Designing a minibinder against a plasmid stabilization protein

A tyrosine sits in the middle of the binding site on this plasmid stabilization protein from Verrucomicrobiae, offering both a ring for packing and a hydroxyl for hydrogen bonding. Around it lie helical surfaces rich in alanine and glycine, an exposed strand edge and several glutamates. All structures and outcomes described here are computed predictions, and no binding has been measured.

Target sequence: MTYEFHPAAEQEYADAAHWYEDQVEGLGGRFAAAIGQAVMSILKEPGRFQHLGDGLRVFRLNRWPYKLYYGYDQGGSHIRIVCVMHQKRQPEYWMERLRR

Starting binder, 93 residues: DSEKAQRLYQKMFKIAFELQELLEELEEAKNPSSKSKPSKRSISEILKDIRKVVKELEEAIEEYVKEDPDAEKKIQMAKFQVRIGKKAIRKAQ

Predicted structure:
């Protein structure tokens, strides 16, 4: 099983981690670890999390106000993280990423 | 080569996740919480591993960058982890 981040999702992940670290020393590292654990959970069971249609799925972090949107074709071998999104945002701004 | 670049990307991110876990362990050791299980290792032992893994991550980033001309957009979290790891090492001196 392989994976990648869409470049914009990579930027969102990095920006959020930097922001948290600027608020409280060590907090950015905790956020980054939580995202990493979420990615590992997705890689272990990519078909387990809520399906939104057309291979798009969402992983919700319980202790952080963030979601991971990812693409996974059923039975496939590749995961693409398309958005690292704060819970209060709307998905319209990243939907074009699904078109590659 | 696309397949080599993908293997190096996966290697880099695996090492970055190892560093993320070590940094989380360090923070728990420095600031134990009643809601978290305490670290079994000393701060000194954790920092020793952080030094090793920061060096490994820097090397993995360099290898990946050589193989992917678009790497700058894909290494920002790994670079963040290197920066945080180095900061933790400096504060222990």
């Amino acid at each position: 099983m392989t994976y990648e981040f869409h470049p914009a999702a990579e930027q969102e992940y990095a920006d959020a981690a930097h922001w948290y670290e600027d608020q409280v020393e060590g907090l950015g590292g905790r956020f980054a670890a939580a995202i990493g654990q979420a990615v590992m959970s997705i890689l272990k069971e990519p078909g387990r999390f809520q399906h939104l249609g057309d291979g798009l799925r969402v992983f919700r972090l319980n202790r952080w106000p963030y979601k991971l949107y990812y693409g996974y074709d059923q039975g496939g071998s590749h995961i693409r993280i398309v958005c690292v999104m704060h819970q209060k945002r709307q998905p319209e701004y990243w939907m074009e990423r699904l078109r590659r | 080569d696309s397949e080599k670049a993908q293997r190096l990307y996966q290697k880099m991110f695996k090492i970055a996740f190892e560093l993320q876990e070590l940094l989380e362990e360090l923070e728990e050791a420095k600031n134990p919480s009643s809601k978290s299980k305490p670290s079994k290792r000393s701060i000194s032992e954790i920092l020793k591993d952080i030094r090793k893994v920061v060096k490994e991550l820097e090397e993995a980033i360099e290898e990946y960058v050589k193989e992917d001309p678009d790497a700058e957009k894909k290494i920002q979290m790994a670079k963040f982890q290197v920066r945080i790891g180095k900061k933790a090492i400096r504060k222990a001196q």

On the binder's first helix, Y9 and Q10 hydrogen bond to the target's strand backbone, F13 meets target Y3 and F5, and F17 covers target G36 and M40. Binder Q20 bonds to the central tyrosine, target Y13. On the binder's third helix, M77 and F80 lie against the target's helices, while K87 and K91 form salt bridges with target E21 and E25. Each design mutates the best binder so far, called the parent, and is compared with it.

The first design combines Y9F with R83Q, and predicted binding is greatly reduced. In the parent, Y9 rests against target E4 and bonds to the backbone of target F5, while R83 only brushes target H18. The mutant cannot be placed reliably. Losing the tyrosine hydroxyl may cost that bond, but a positive charge disappears too.

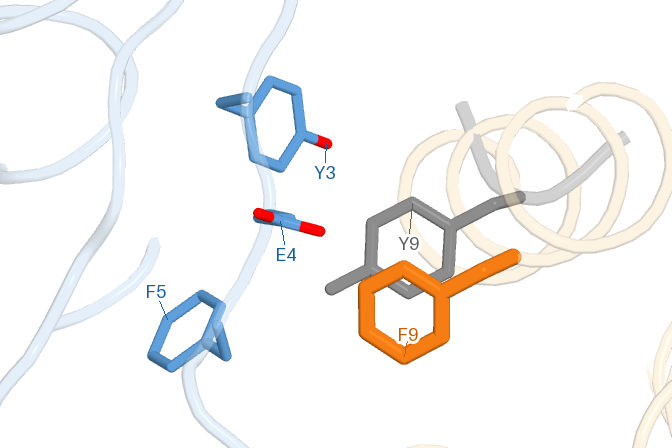
Y9F, with the old side chain in gray, the new one in orange, and target Y3, E4 and F5 in blue. Throughout, dashed lines are the polar contacts of just the one model drawn; the discussion ignores those that don't recur across predictions.

With M77W and K91Y, predicted binding is sharply reduced. M77 normally fits among target E10, Y13, A14 and A17, and K91 pairs with target E25. No trustworthy complex emerges, but tryptophan may be too bulky for that space, and tyrosine cannot keep the salt bridge.

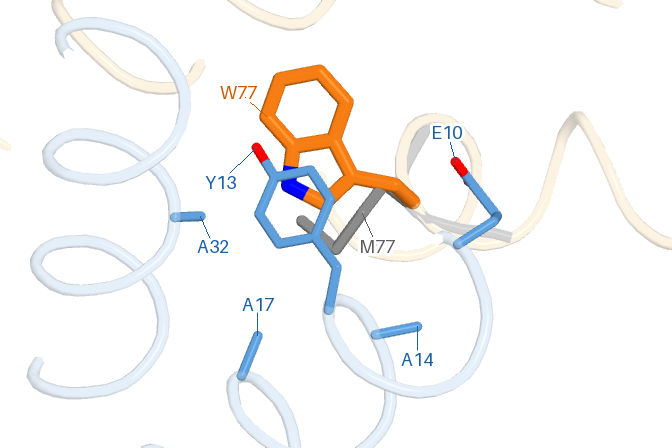
M77W laid onto the parent's pose, with target E10, Y13, A14 and A17.

Y9E together with M77K greatly reduces predicted binding. The binder's placement is again uncertain. Glutamate would replace a ring beside target E4 with a like charge, and lysine would bring a charge into largely nonpolar packing. Either could be costly.

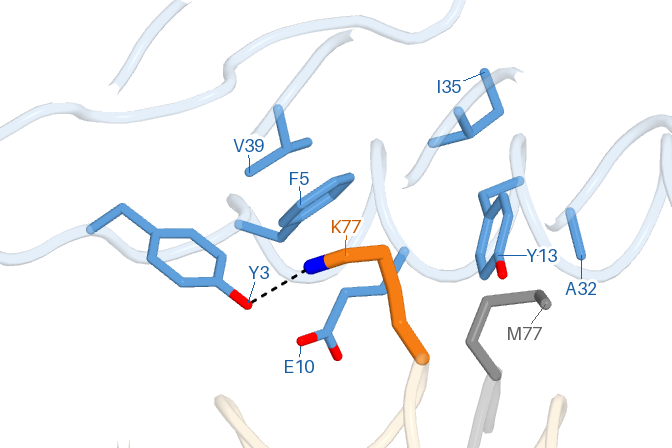
M77K among target E10, Y13, A32 and I35.

Pairing Q20I with K73E reduces predicted binding. Isoleucine cannot reproduce the bond from Q20 to target Y13, and K73E reverses a charge next to target P7, near an acidic stretch. Without a dependable pose, both explanations remain tentative.

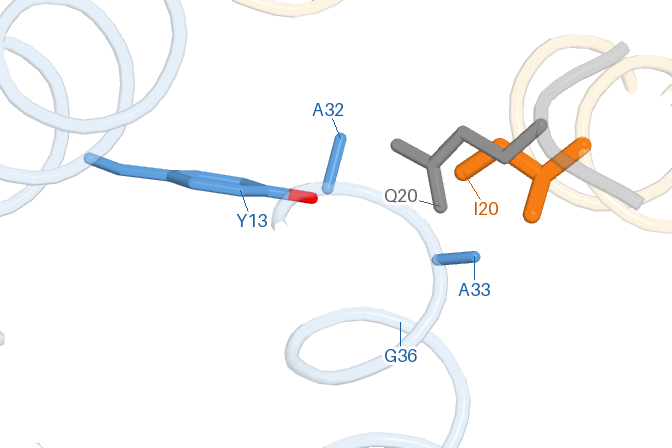
Q20I beside target Y13, A32, A33 and G36.

F17L and M77I come next, and predicted binding is improved. Leucine keeps the contacts with target G36 and M40. Isoleucine stays against target Y13 and A14 but gives up E10 and A17, and binder Q10 loses its bond to the strand. These contacts do not explain the gain, though the less flexible isoleucine may cost less to hold in place than methionine. This design becomes the parent.

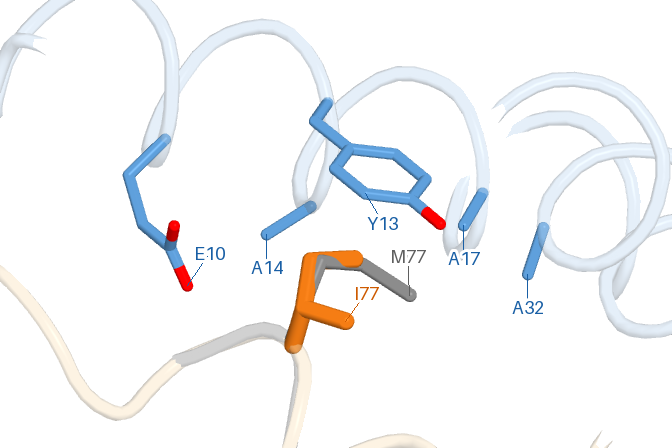
M77I with target E10, Y13, A14 and A17.

When Q6T accompanies L17A, predicted binding is strongly reduced. Threonine settles against target T2, which glutamine only grazed, while alanine no longer reaches target G36 and M40. Glycine leaves a hollow on a helix surface, and failing to fill it is the likelier cause.

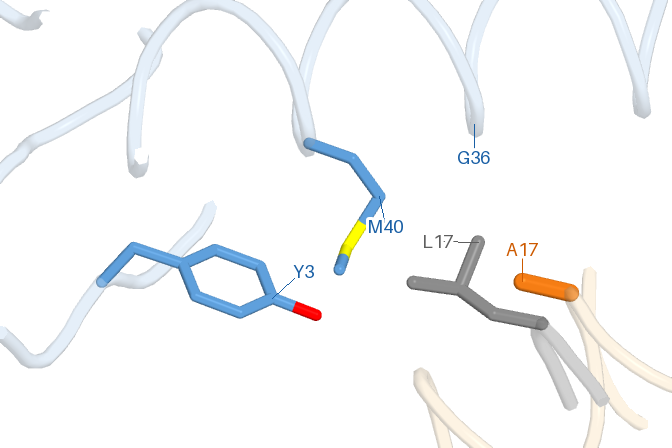
L17A opposite target Y3, G36 and M40.

Q10M with E24D leaves predicted binding essentially unchanged. Methionine trades contact with target T2 for Y3 and L43. Further along the first helix, the shorter aspartate keeps a faint contact with target R30 and loses one with A33. The new nonpolar packing brings no evident net benefit, and the parent stays.

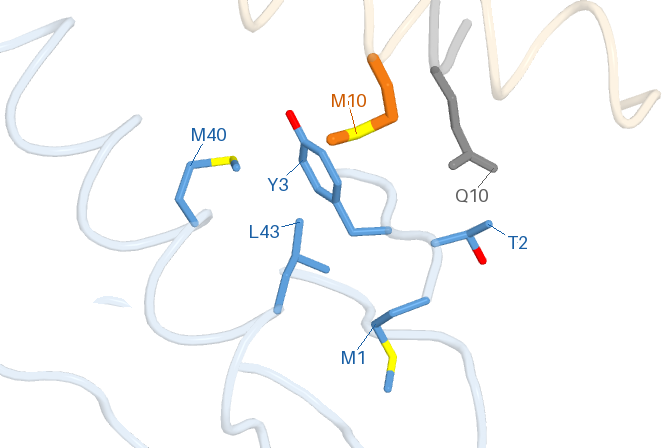
Q10M near target T2, Y3, M40 and L43.

After D1S and Q76S, predicted binding is about the same. Binder position 1 makes no lasting contact in either form. On the third helix, serine keeps the hydrogen bond to target Q11, loses packing with A14 and adds a backbone bond to E10, so a small polar residue seems adequate here. Neither mutation is kept.

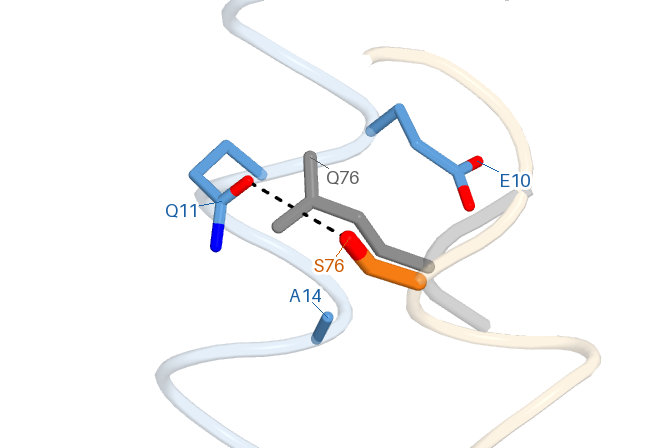
Q76S alongside target E10, Q11 and A14.

The combination of E24G and I77T reduces predicted binding. Threonine hydrogen bonds to target E10 but leaves A14. Binder Y9 and Q10 regain their strand bonds, while F13 loses target V39 and Q76 loses its bond to target Q11. Polar bonds may be poor compensation for nonpolar packing at 77, although glycine, which drops the light contacts of E24, could also destabilize the first helix.

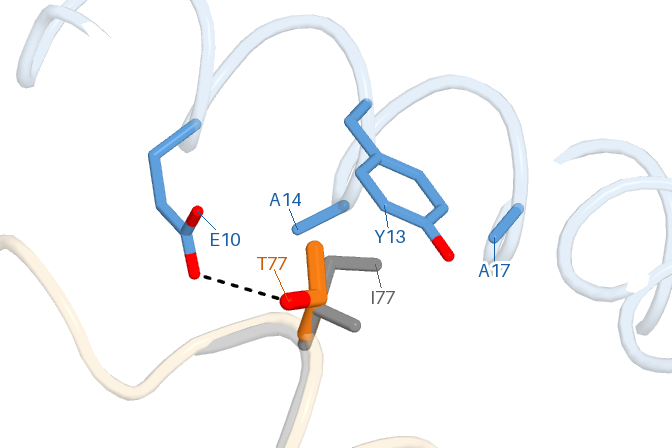
I77T against target E10, Y13, A14 and A17.

For Q10Y plus F13V, predicted binding is greatly reduced. Tyrosine extends the contact at position 10 from target T2 to Y3 and L43 as well. Valine, however, only skims target Y3, where phenylalanine engaged Y3, F5 and V39. Breaking up this aromatic cluster probably outweighs the added packing.

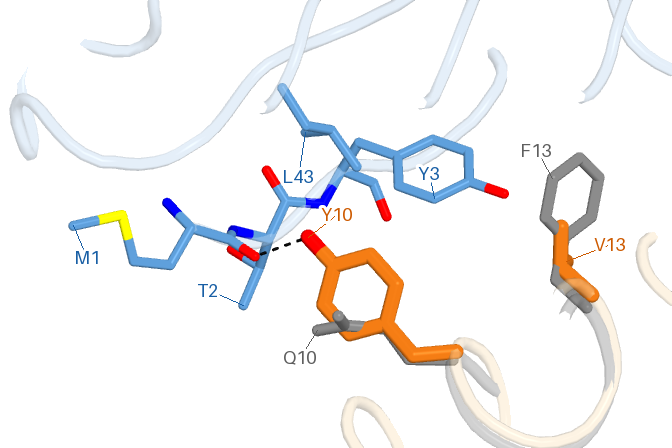
Q10Y and F13V, with the parent laid onto the new pose, beside target M1, T2, Y3 and L43.

A design carrying Q20L and K91R has reduced predicted binding. Leucine spreads from target A33 onto G29 and A32, and arginine preserves the salt bridge with target E25, so the contacts offer no clear cause. One possibility is that a polar side chain is preferred near the hydroxyl of target Y13.

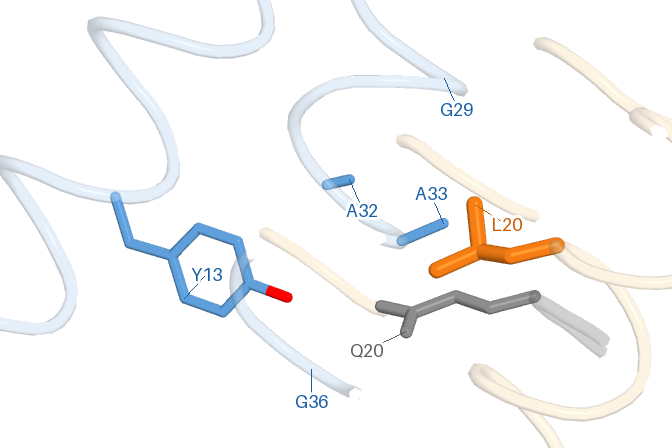
Q20L with target Y13, G29, A32 and A33.

Introducing L17Y and I77V reduces predicted binding. Tyrosine retains target G36 and M40 and adds Q37, while valine retains target Y13 and A14 and adds E10. Touching more residues need not mean fitting better: the hydroxyl may be awkward in a nonpolar patch, or valine may fill its space less fully.

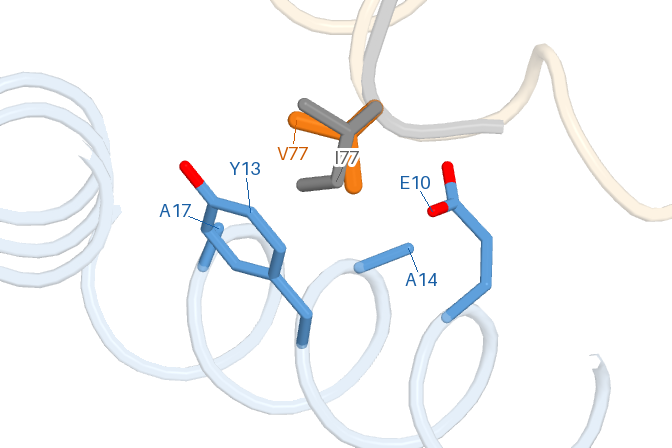
I77V facing target E10, Y13, A14 and A17.

With L17F and R83K, predicted binding is greatly improved. The restored phenylalanine reaches target Y3 and V39 as well as G36 and M40. Lysine only grazes target H18, to which arginine was hydrogen bonded. Binder Y9 and Q10 recover their strand bonds, and Q76 leans against target E10. A flat ring filling the hollow over glycine is an appealing explanation, but lysine may contribute too. Both mutations pass into the new parent.

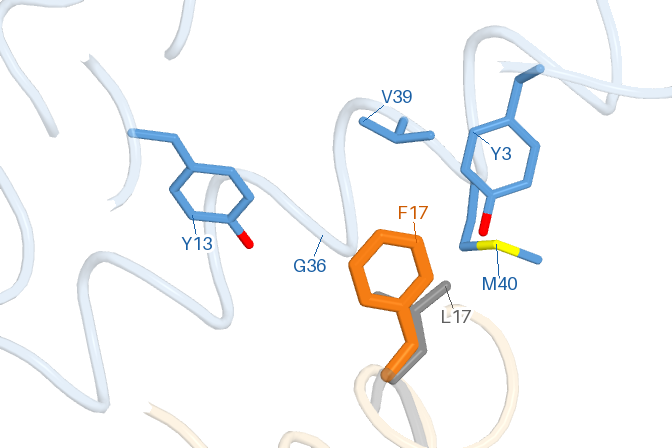
L17F amid target Y3, G36, V39 and M40.

F13M and N31M together strongly reduce predicted binding. Methionine at 13 holds target F5 but loses Y3, although binder I77 gains packing with target E10. Position 31 lies in a binder loop and makes no stable contact either way, which points to the missing ring as the cause.

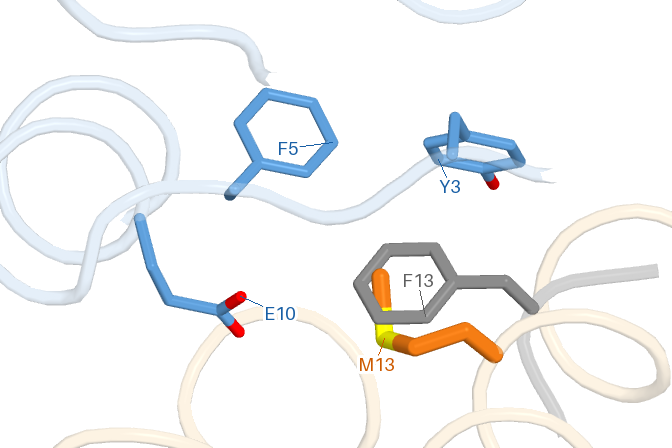
F13M next to target Y3, F5 and E10.

When N31M is paired with Q6M instead, predicted binding is effectively unchanged, and the parent is retained. Like glutamine, methionine at 6 makes only glancing contact with target Y3, E4 and H78. The tolerance of N31M here strengthens the case that F13M caused the preceding loss.

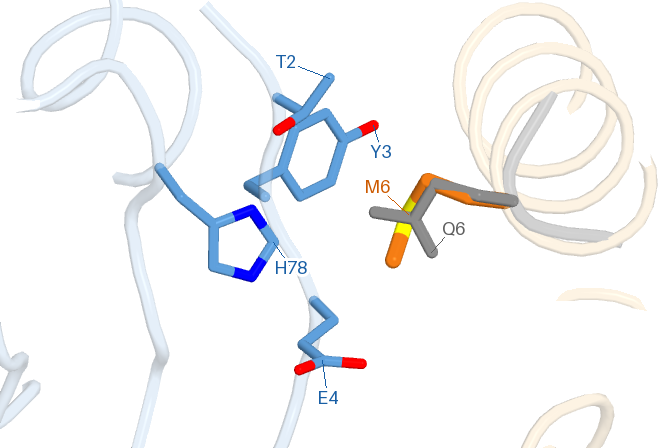
Q6M near target T2, Y3, E4 and H78.

Q20A combined with E24K leaves predicted binding much reduced. In this parent, Q20 bonds to target Y13 and the backbone of A32, whereas alanine merely rests on A32 and A33. Lysine at 24 still touches target A33 but brings a positive charge close to target R63. Binder F80 also loses target G29 and A32, despite added packing elsewhere. Lost hydrogen bonds and repulsion are both plausible causes.

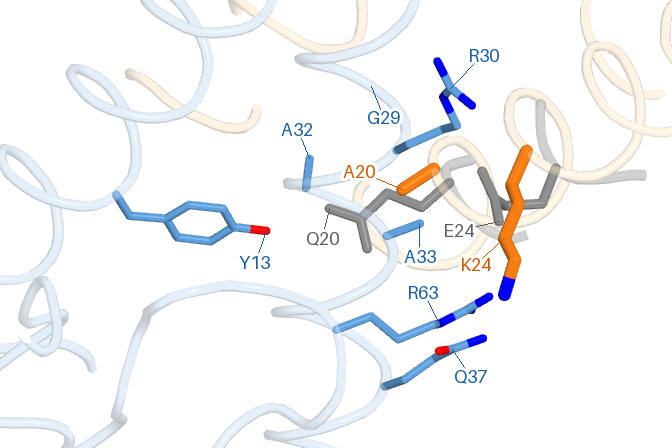
Q20A and E24K with target Y13, A32, A33 and R63.

The loop mutations N31M and S33D leave predicted binding practically unchanged. Neither position engages the target before or after, which probably explains the indifference, and neither mutation is carried forward.

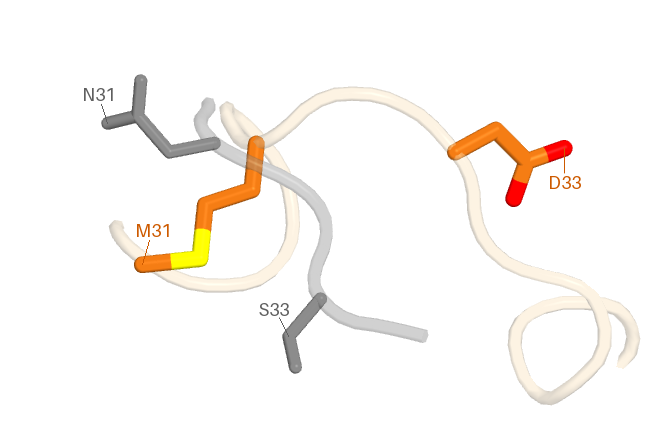
N31M and S33D on the binder, with no target residue near enough to draw.

Combining Q10G with I77T greatly reduces predicted binding. Glycine gives up target T2 and the bond to the backbone of Y3. Nearby, binder Y9 loses its strand bond, F13 loses target F5 and F17 loses target Y3, though each finds another contact. Threonine again bonds to target E10. The shifted first helix suggests a cost from glycine, but both designs containing T77 also add a helical glycine, so the effects cannot be separated.

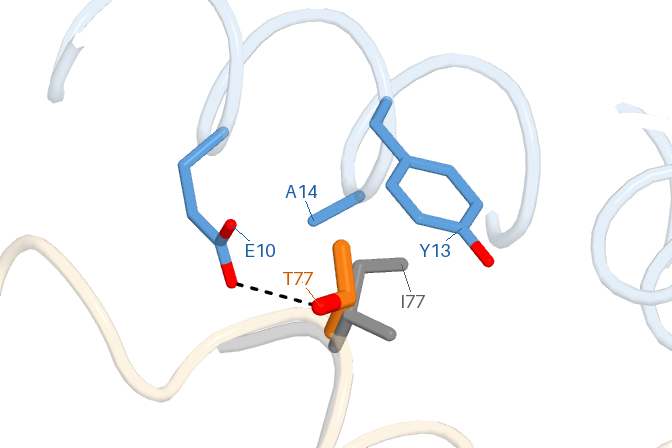
I77T beside target E10, Y13 and A14.

The best design overall is the one produced by L17F and R83K. Because position 17 has returned to phenylalanine, it differs from the start only by M77I and R83K, a pair that together greatly improves predicted binding.

Final binder: DSEKAQRLYQKMFKIAFELQELLEELEEAKNPSSKSKPSKRSISEILKDIRKVVKELEEAIEEYVKEDPDAEKKIQIAKFQVKIGKKAIRKAQ

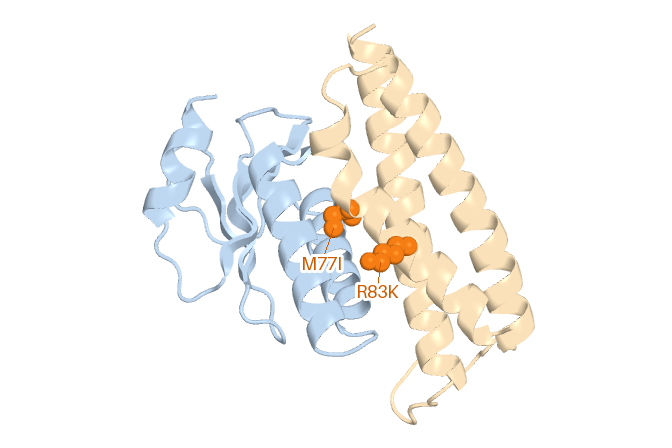
The final complex, with the target in pale blue, the binder in pale orange, and the M77I and R83K side chains as orange spheres.

Against this target, the predictions favor a nonpolar center bordered by hydrogen bonds, although paired mutations make most single preferences inferences. On the binder's first helix, that means phenylalanine at 13 against target Y3 and F5, and phenylalanine at 17 over target G36, V39 and M40. Binder Y9 and Q10 bond to the strand edge, with methionine apparently tolerated at 10, and Q20 supplies a polar partner for target Y13.

On the third helix, the favored design has a medium-sized nonpolar residue, isoleucine, at 77 against target Y13 and A14, along with lysine at 83. Binder F80 spans the target's helices, I84 meets target E21, and K87 and K91 pair with target E21 and E25, though 80, 84 and 87 are never varied. Binder positions 1, 31 and 33 appear permissive. The predictions argue against losing the ring at 13, trimming 17 or 20 to alanine, placing bulky, charged or polar residues at 77, putting glycine in the first helix, and bringing positive charge near target R63.